A binder to this site on ferredoxin faced a mixed chemical problem: helices bearing nonpolar and acidic side chains lay beside loops rich in lysine, asparagine and exposed backbone. Covering such a surface means burying the nonpolar patches while finding partners for polar groups that lose their water. The binder was a 120-residue nanobody, numbered sequentially along its chain. All structures and outcomes described here were computed, and none was confirmed by experiment.

Target sequence: MTHFVTDKCIKCKYTDCVEVCPVDCFYEGKNMLVINPDECIDCGVCIPECPVDAIVTDDSTKDIQDLGDELLTSEQKTFRLFYNINAEYSKKWPQITAKKQPLDTAEEYKEKKDKSIHFNENVEQSNADDY

Starting nanobody: QVQLQESGGGSVQAGGSLRLSCVASGSIFHISGMDWYRQAPGKQRELVAGIIGESITEYGDFVKGRFTISRDNAKNTVYLQMDSLKPEDTAVYYCAAVVFDDDDDAERYWGHGTQVTVSS

Modelled complex:
């Protein structure tokens, strides 16, 4: 059992969860964080730290990974998608071990729904912009 | 400013195969995901397959392993290999892409569609 970050994190990236993770299993993309499912120890301490409730357990996705779309609710489809996104991009994105400032867009996007269209597979470029 | 152009549609007999292609062109900073949808007369548009990044794929229920989506990121191109085609697969197939600008703003673009007709 593991945890994953959903689309609620997109364009927010509050990063409060990073400070409490005992194994540093968070990885940073341009507009969201992801969790490496192989590194997560299922302690759950990150869940209450997220201001937008973006972190969930994978219990709800294990039975639905092979099901077709007709058998899934909209929320289950989003969870399946983001479980897979976390597993893939935690292998590609750089690790984050310290809290950072939220994105400039965080206040605007913190209550928006259906942010999956905004998923961006690229990495944070703030330091790269200086080079 | 972004254009999607589908190709590879046509008519085939049941049990046959087609390969669709879709090329994105124009003012493209970054494409995150590309999808295939279809719409038969009198029906709602439905997802056939989607791919995000290099390997995160989804398929509509009706695909049942008969179709495979892939992409060539260097060419901004998505493909749909369609095997074991059935008359029920007859539809207009649309390419869609999620395109970002350099301000991390995303927009979905649609192609004009390509007809696939499967004869019994």
């Amino acid at each position: 059992m593991t945890h994953f970050v959903t689309d609620k994190c997109i364009k927010c990236k509050y990063t409060d969860c990073v400070e409490v993770c005992p194994v540093d299993c968070f990885y940073e993309g341009k507009n969201m964080l992801v969790i490496n499912p192989d590194e997560c120890i299922d302690c759950g301490v990150c869940i209450p730290e997220c201001p937008v409730d973006a972190i969930v357990t994978d219990d709800s996705t294990k039975d639905i990974q092979d099901l077709g779309d007709e058998l899934l609710t909209s929320e289950q489809k989003t969870f399946r998608l983001f479980y897979n996104i976390n597993a893939e991009y935690s292998k590609k994105w750089p690790q984050i071990t310290a809290k950072k400032q939220p994105l400039d867009t965080a206040e605007e996007y913190k209550e928006k729904k259906d942010k999956s269209i905004h998923f961006n597979e690229n990495v944070e470029q703030s330091n790269a912009d200086d080079y | 400013q972004v254009q999607l152009q589908e190709s590879g549609g046509g008519s085939v007999q049941a049990g046959g195969s087609l390969r669709l292609s879709c090329v994105a062109s124009g003012s493209i900073f970054h494409i995150s995901g590309m999808d295939w949808y279809r719409q038969a007369p009198g029906k709602q548009r439905e997802l056939v397959a989607g791919i995000i990044g290099e390997s995160i794929t989804e398929y509509g229920d009706f695909v049942k392993g008969r179709f495979t989506i892939s992409r060539d990121n260097a060419k901004n191109t998505v493909y749909l290999q369609m095997d074991s085609l059935k008359p029920e697969d007859t539809a207009v197939y649309y390419c869609a892409a999620v395109v970002f600008d350099d301000d991390d703003d995303a927009e979905r673009y649609w192609g004009h569609g390509t007809q696939v007709t499967v004869s019994s």

In the starting model, the binder's CDR2 lay against the target's helix from Leu81 to Tyr89. CDR1 and CDR3 met the target segment from Ile117 to Asn122, and an aspartate-rich stretch of CDR3 reached target Lys11, Lys30 and Asn31.

## Design 1: position 100

Changing phenylalanine 100 to asparagine in CDR3 strengthened the modelled interaction, and this design became the current lead. The ring had rested against target His118, Phe119 and Asn120, whereas the smaller amide hydrogen-bonded to the backbone of His118 and Phe119. Binder His30 also gained a hydrogen bond to target Asn120, and binder Asp104 a salt bridge to target Lys30. Removing the bulky ring may have let the loops settle more comfortably.

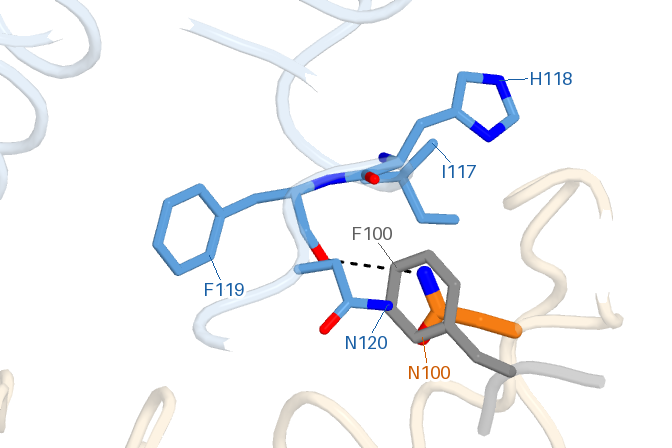
Phenylalanine 100 to asparagine beside target Ile117 to Asn120, with the old side chain in gray, the new one in orange and target residues in blue. Throughout, dashed lines are the polar contacts of just the one model drawn; only those that persist from model to model count as bonds in the text.

## Design 2: position 105

The substitution of aspartate 105 to asparagine in CDR3 left predicted binding essentially unchanged, so the current lead was kept. A hydrogen bond replaced the salt bridge to target Lys11, and the hydrogen bond to target Tyr109 persisted. A neutral polar group apparently served as well as a charge.

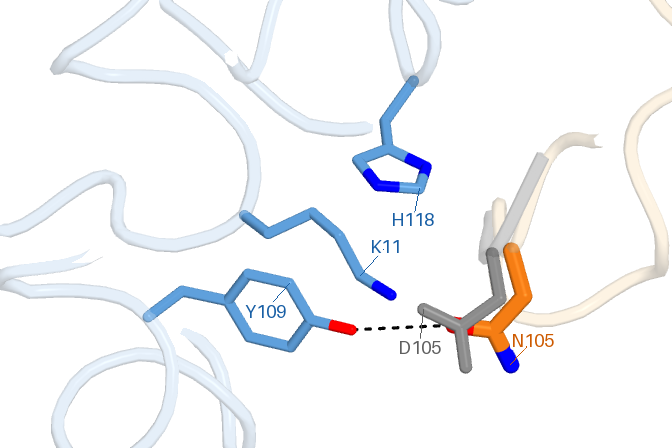
Aspartate 105 to asparagine, with target Lys11, Tyr109 and His118.

## Design 3: positions 53 and 98

Glycine 53 to aspartate in CDR2, with valine 98 to glutamine in CDR3, was strongly disfavored by the calculation and was dropped. No reliable binding arrangement emerged. Gly53 had grazed target Tyr89 and Glu121, while Val98 had lain against target Ile117. An acid near Glu121 or a polar amide against Ile117 could each have been costly.

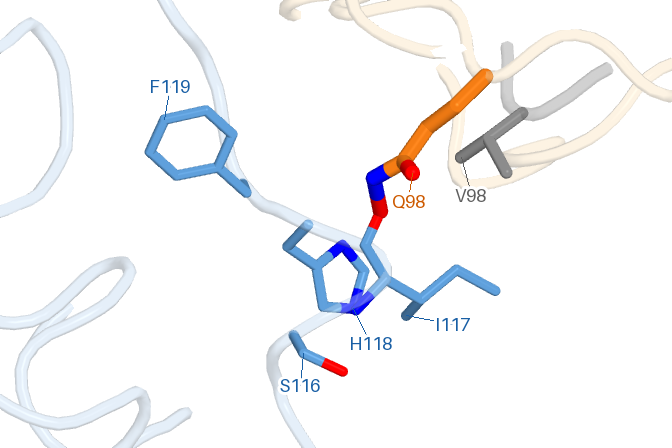
Valine 98 to glutamine, with target Ser116 to Phe119.

## Design 4: positions 103 and 105

With aspartate 103 to tryptophan and aspartate 105 to valine, both in CDR3, the modelled interaction became much weaker, and the current lead stood. The backbone of Asp103 had hydrogen-bonded to target Lys11, and Asp105 had engaged both Lys11 and Tyr109. The replacements only brushed Lys11, and binder Asp104 lost its salt bridge to target Lys30. Hydrophobic side chains seemed poorly suited to this polar patch, although their separate effects were unresolved.

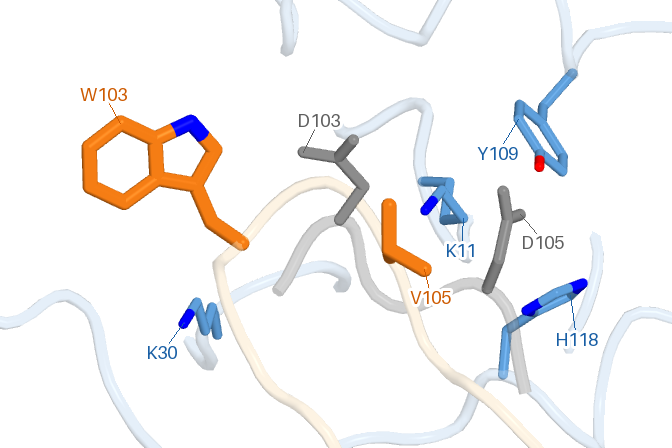
Aspartate 103 to tryptophan and aspartate 105 to valine, with target Lys11, Lys30, Tyr109 and His118.

## Design 5: positions 56 and 58

Two CDR2 substitutions, isoleucine 56 to methionine and glutamate 58 to histidine, were predicted to impair binding severely and were discarded. The complex could not be modelled with confidence. Ile56 had nestled against target Ile85, Glu88 and Tyr89, while Glu58 had no consistent partner at this stage. A flexible methionine might have fitted the helix less well than a branched isoleucine, but the histidine could also have contributed.

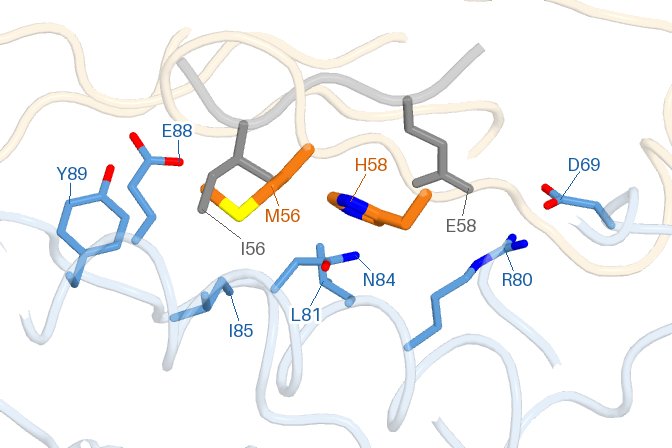
Isoleucine 56 to methionine and glutamate 58 to histidine, with target residues including Asp69, Arg80, Ile85 and Tyr89.

## Design 6: positions 53 and 108

The calculation heavily disfavored glycine 53 to histidine in CDR2 combined with arginine 108 to glutamine in CDR3, leaving the current lead in place. The binder's position became uncertain. Both original residues had made only marginal contact, Gly53 with target Tyr89 and Glu121, and Arg108 with target Ile117. Lost contacts therefore explained little, though a ring at position 53 may have lacked room.

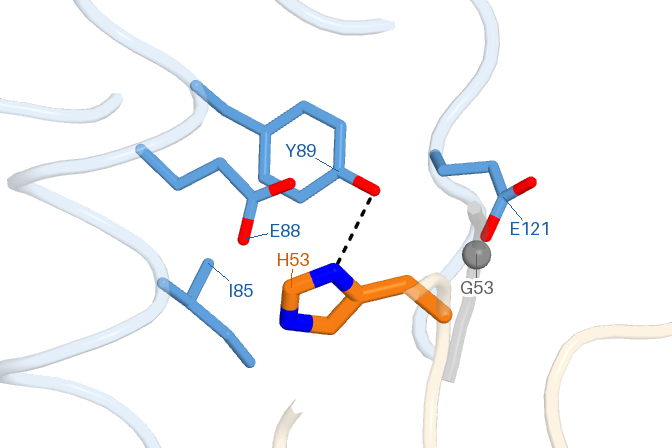
Glycine 53 to histidine, with target Ile85, Glu88, Tyr89 and Glu121.

## Design 7: positions 52 and 55

Isoleucine 52 to asparagine and serine 55 to glutamate, both in CDR2, greatly weakened the modelled interaction and were not retained. No dependable pose was found. Ile52 had covered target Leu81 and Phe119, and Ser55 had hydrogen-bonded to target Glu88. The pair would have set an amide against a nonpolar patch and an acid beside another acid, either of which might explain the result.

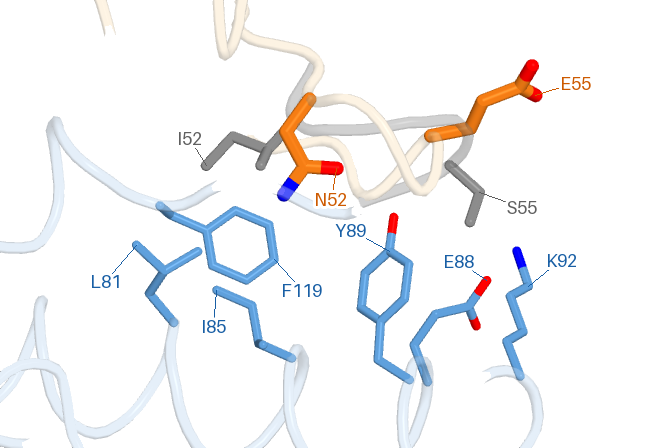
Isoleucine 52 to asparagine and serine 55 to glutamate, laid onto the earlier design's pose, with target residues including Leu81, Glu88 and Phe119.

## Design 8: positions 32 and 53

Serine 32 to threonine in CDR1, together with glycine 53 to isoleucine in CDR2, was predicted to impair binding sharply, so neither was kept. The model could not place the binder reliably. Ser32 had hydrogen-bonded to the backbone of target Phe119, and both substitutions added branched bulk. Acidic, aromatic and aliphatic replacements of Gly53 had now all fared badly, suggesting a need for glycine's size or flexibility, although each came with a second substitution.

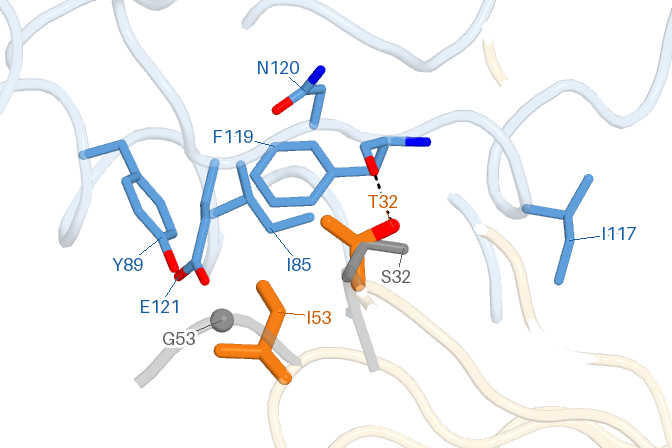
Serine 32 to threonine and glycine 53 to isoleucine, with target residues including Ile85, Tyr89, Phe119 and Glu121.

## Design 9: positions 104 and 106

Aspartate 104 to methionine and alanine 106 to leucine in CDR3 were strongly disfavored by the calculation and set aside. The predicted arrangement was unreliable. Asp104 had formed a salt bridge with target Lys30 and hydrogen bonds with Asn31 and Asn120, a network that methionine could not reproduce. Ala106 had sat against target Ile117 and His118, with a backbone hydrogen bond to the latter, so leucine may also have caused crowding.

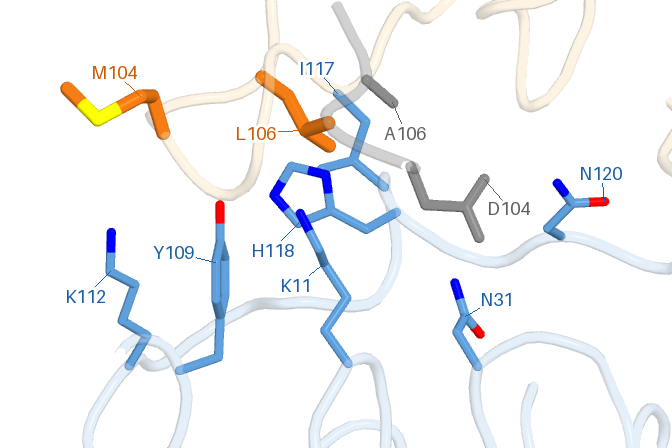
Aspartate 104 to methionine and alanine 106 to leucine, laid onto the earlier design's pose, with target residues including Asn31, Ile117, His118 and Asn120.

## Design 10: positions 52 and 103

The modelled interaction became far weaker with isoleucine 52 to proline in CDR2 and aspartate 103 to proline in CDR3, and the current lead remained. No well-defined complex resulted. Proline restricts the backbone, and so could have disturbed either the packing of Ile52 on target Leu81 and Phe119 or the backbone hydrogen bond from Asp103 to target Lys11.

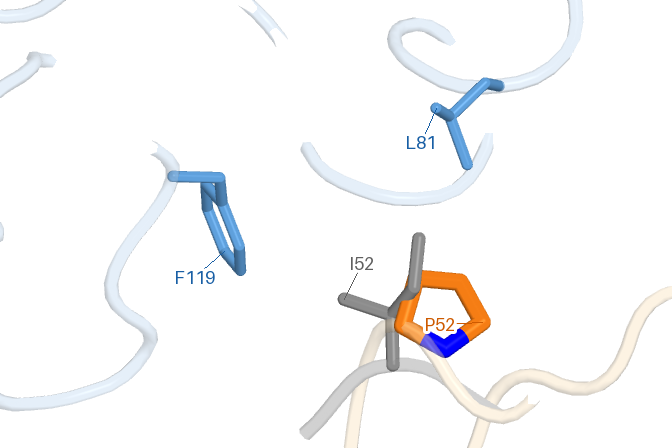
Isoleucine 52 to proline, laid onto the earlier design's pose, with target Leu81 and Phe119.

## Design 11: position 32

Serine 32 to asparagine in CDR1 was predicted to impair binding and was not adopted. The amide kept the hydrogen bond to the backbone of target Phe119, packed against that residue and also bonded to the backbone of target Glu121. Binder His30, however, lost its hydrogen bond to target Asn120. The larger side chain may have shifted CDR1 enough to outweigh its added contacts.

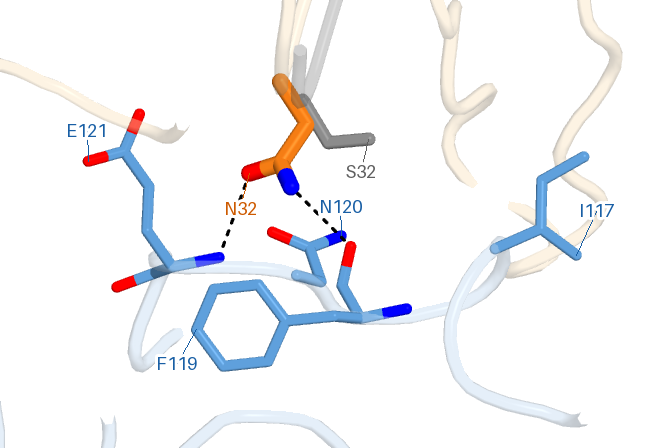
Serine 32 to asparagine, with target Ile117, Phe119, Asn120 and Glu121.

## Design 12: position 32

Serine 32 to alanine made the modelled interaction much weaker, and serine was retained. Without the hydroxyl, the hydrogen bond to the backbone of target Phe119 disappeared, leaving only light contact with Phe119 and Glu121. A new salt bridge between framework Asp61 and target Lys77 did not compensate. Taken with the asparagine result, this suggested a preference for a side chain both small and polar.

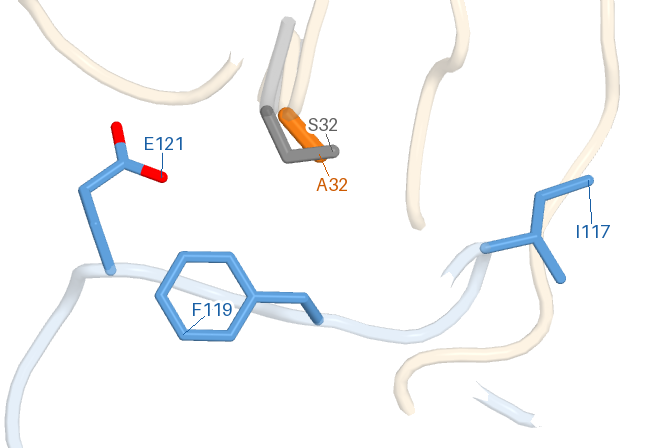
Serine 32 to alanine, with target Ile117, Phe119 and Glu121.

## Design 13: positions 105 and 106

Aspartate 105 to asparagine with alanine 106 to glycine in CDR3 was favored by the calculation, and both entered the current lead. Asn105 again hydrogen-bonded to target Lys11 and Tyr109. Gly106 kept the backbone hydrogen bond to target His118 but gave up alanine's packing on Ile117 and His118. Because Asn105 alone had been neutral, the gain probably came from glycine or from the combination. The contacts did not explain it, but glycine may have eased the loop's conformation.

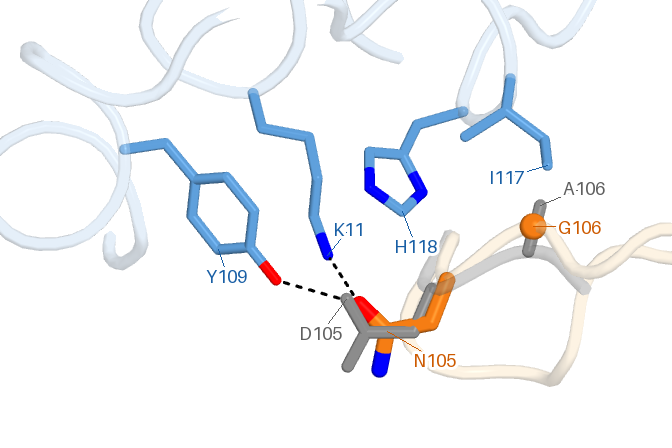
Aspartate 105 to asparagine and alanine 106 to glycine, with target Lys11, Tyr109, Ile117 and His118.

## Design 14: position 102

Aspartate 102 to proline in CDR3 was predicted to impair binding greatly and was discarded. The aspartate had only skimmed target Lys30, and the proline skimmed Lys30 and Gln125. Elsewhere, a salt bridge that the current lead made between binder Glu58 and target Arg80 was lost. The local contacts could not account for so large an effect, which might have reflected a stiffened loop or the loss of charge near Lys30.

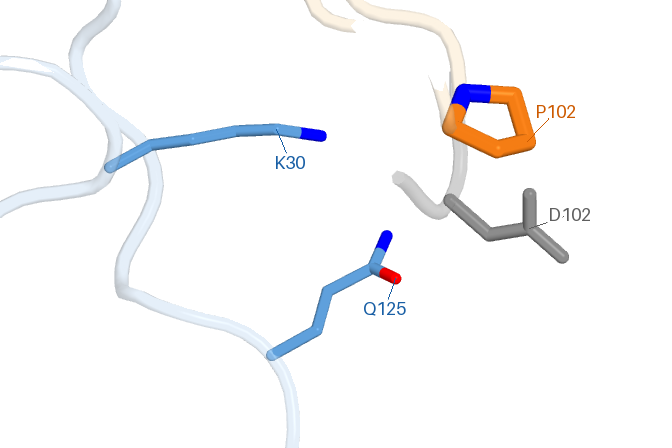
Aspartate 102 to proline, with the old binder laid onto the new pose and target Lys30 and Gln125 shown.

## Design 15: positions 52 and 100

Isoleucine 52 to leucine in CDR2 and asparagine 100 to leucine in CDR3 strengthened the modelled interaction, and both were carried forward. Leu52 stayed against target Phe119 but exchanged Leu81 for Ile85. Asn100 had by then been making only slight contact, whereas Leu100 packed against target His118 and Asn120. Improved packing plausibly outweighed the loss of hydrogen bonds from binder His30 to target Asn120 and from binder Ser32 to target Phe119, though neither leucine was tested alone.

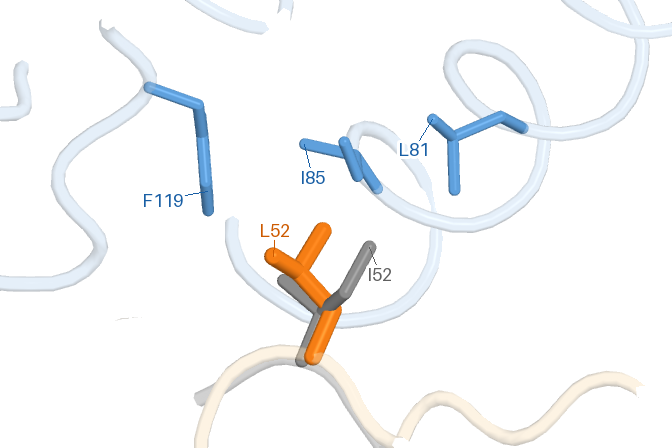
Isoleucine 52 to leucine, with target Leu81, Ile85 and Phe119.

## The resulting interface

Design 15 was the best overall, with a confidently modelled interface and predicted binding far stronger than at the start. Its new residues were Leu52, Leu100, Asn105 and Gly106.

Final nanobody: QVQLQESGGGSVQAGGSLRLSCVASGSIFHISGMDWYRQAPGKQRELVAGILGESITEYGDFVKGRFTISRDNAKNTVYLQMDSLKPEDTAVYYCAAVVLDDDDNGERYWGHGTQVTVSS

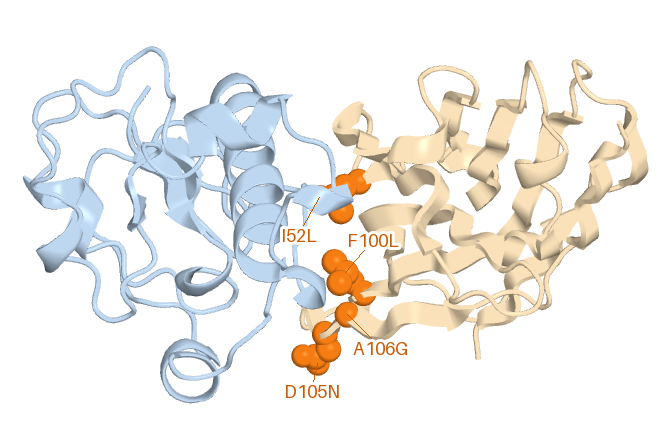
The whole final complex, with the target in pale blue, the binder in pale orange and side chains that differ from the start as orange spheres.

The predictions favored aliphatic side chains on the target's nonpolar patches: binder Leu52 against Ile85 and Phe119, Ile56 along the helix from Asn84 to Tyr89, and Val98 against Ile117. Position 100, beside target His118 and Asn120, did better with residues smaller than phenylalanine. The polar patch called for hydrogen-bonding partners, with binder Asp104 serving target Lys30, Asn31 and Asn120, and either aspartate or asparagine at 105 serving Lys11 and Tyr109. Binder Ser55 met target Glu88, Glu58 paired with target Arg80, and His30 bonded to target Glu121 and Asn122.

Small residues were favored at binder positions 32, 53 and 106, with serine preferred at 32 even though its hydrogen bond was absent from the final model. Several of these preferences rested on paired substitutions and were correspondingly tentative. Within that limit, the calculations argued against added bulk at the small positions, prolines in the contacting loops, new acids near target Glu88 or Glu121, and hydrophobic replacements at binder positions 103 to 105.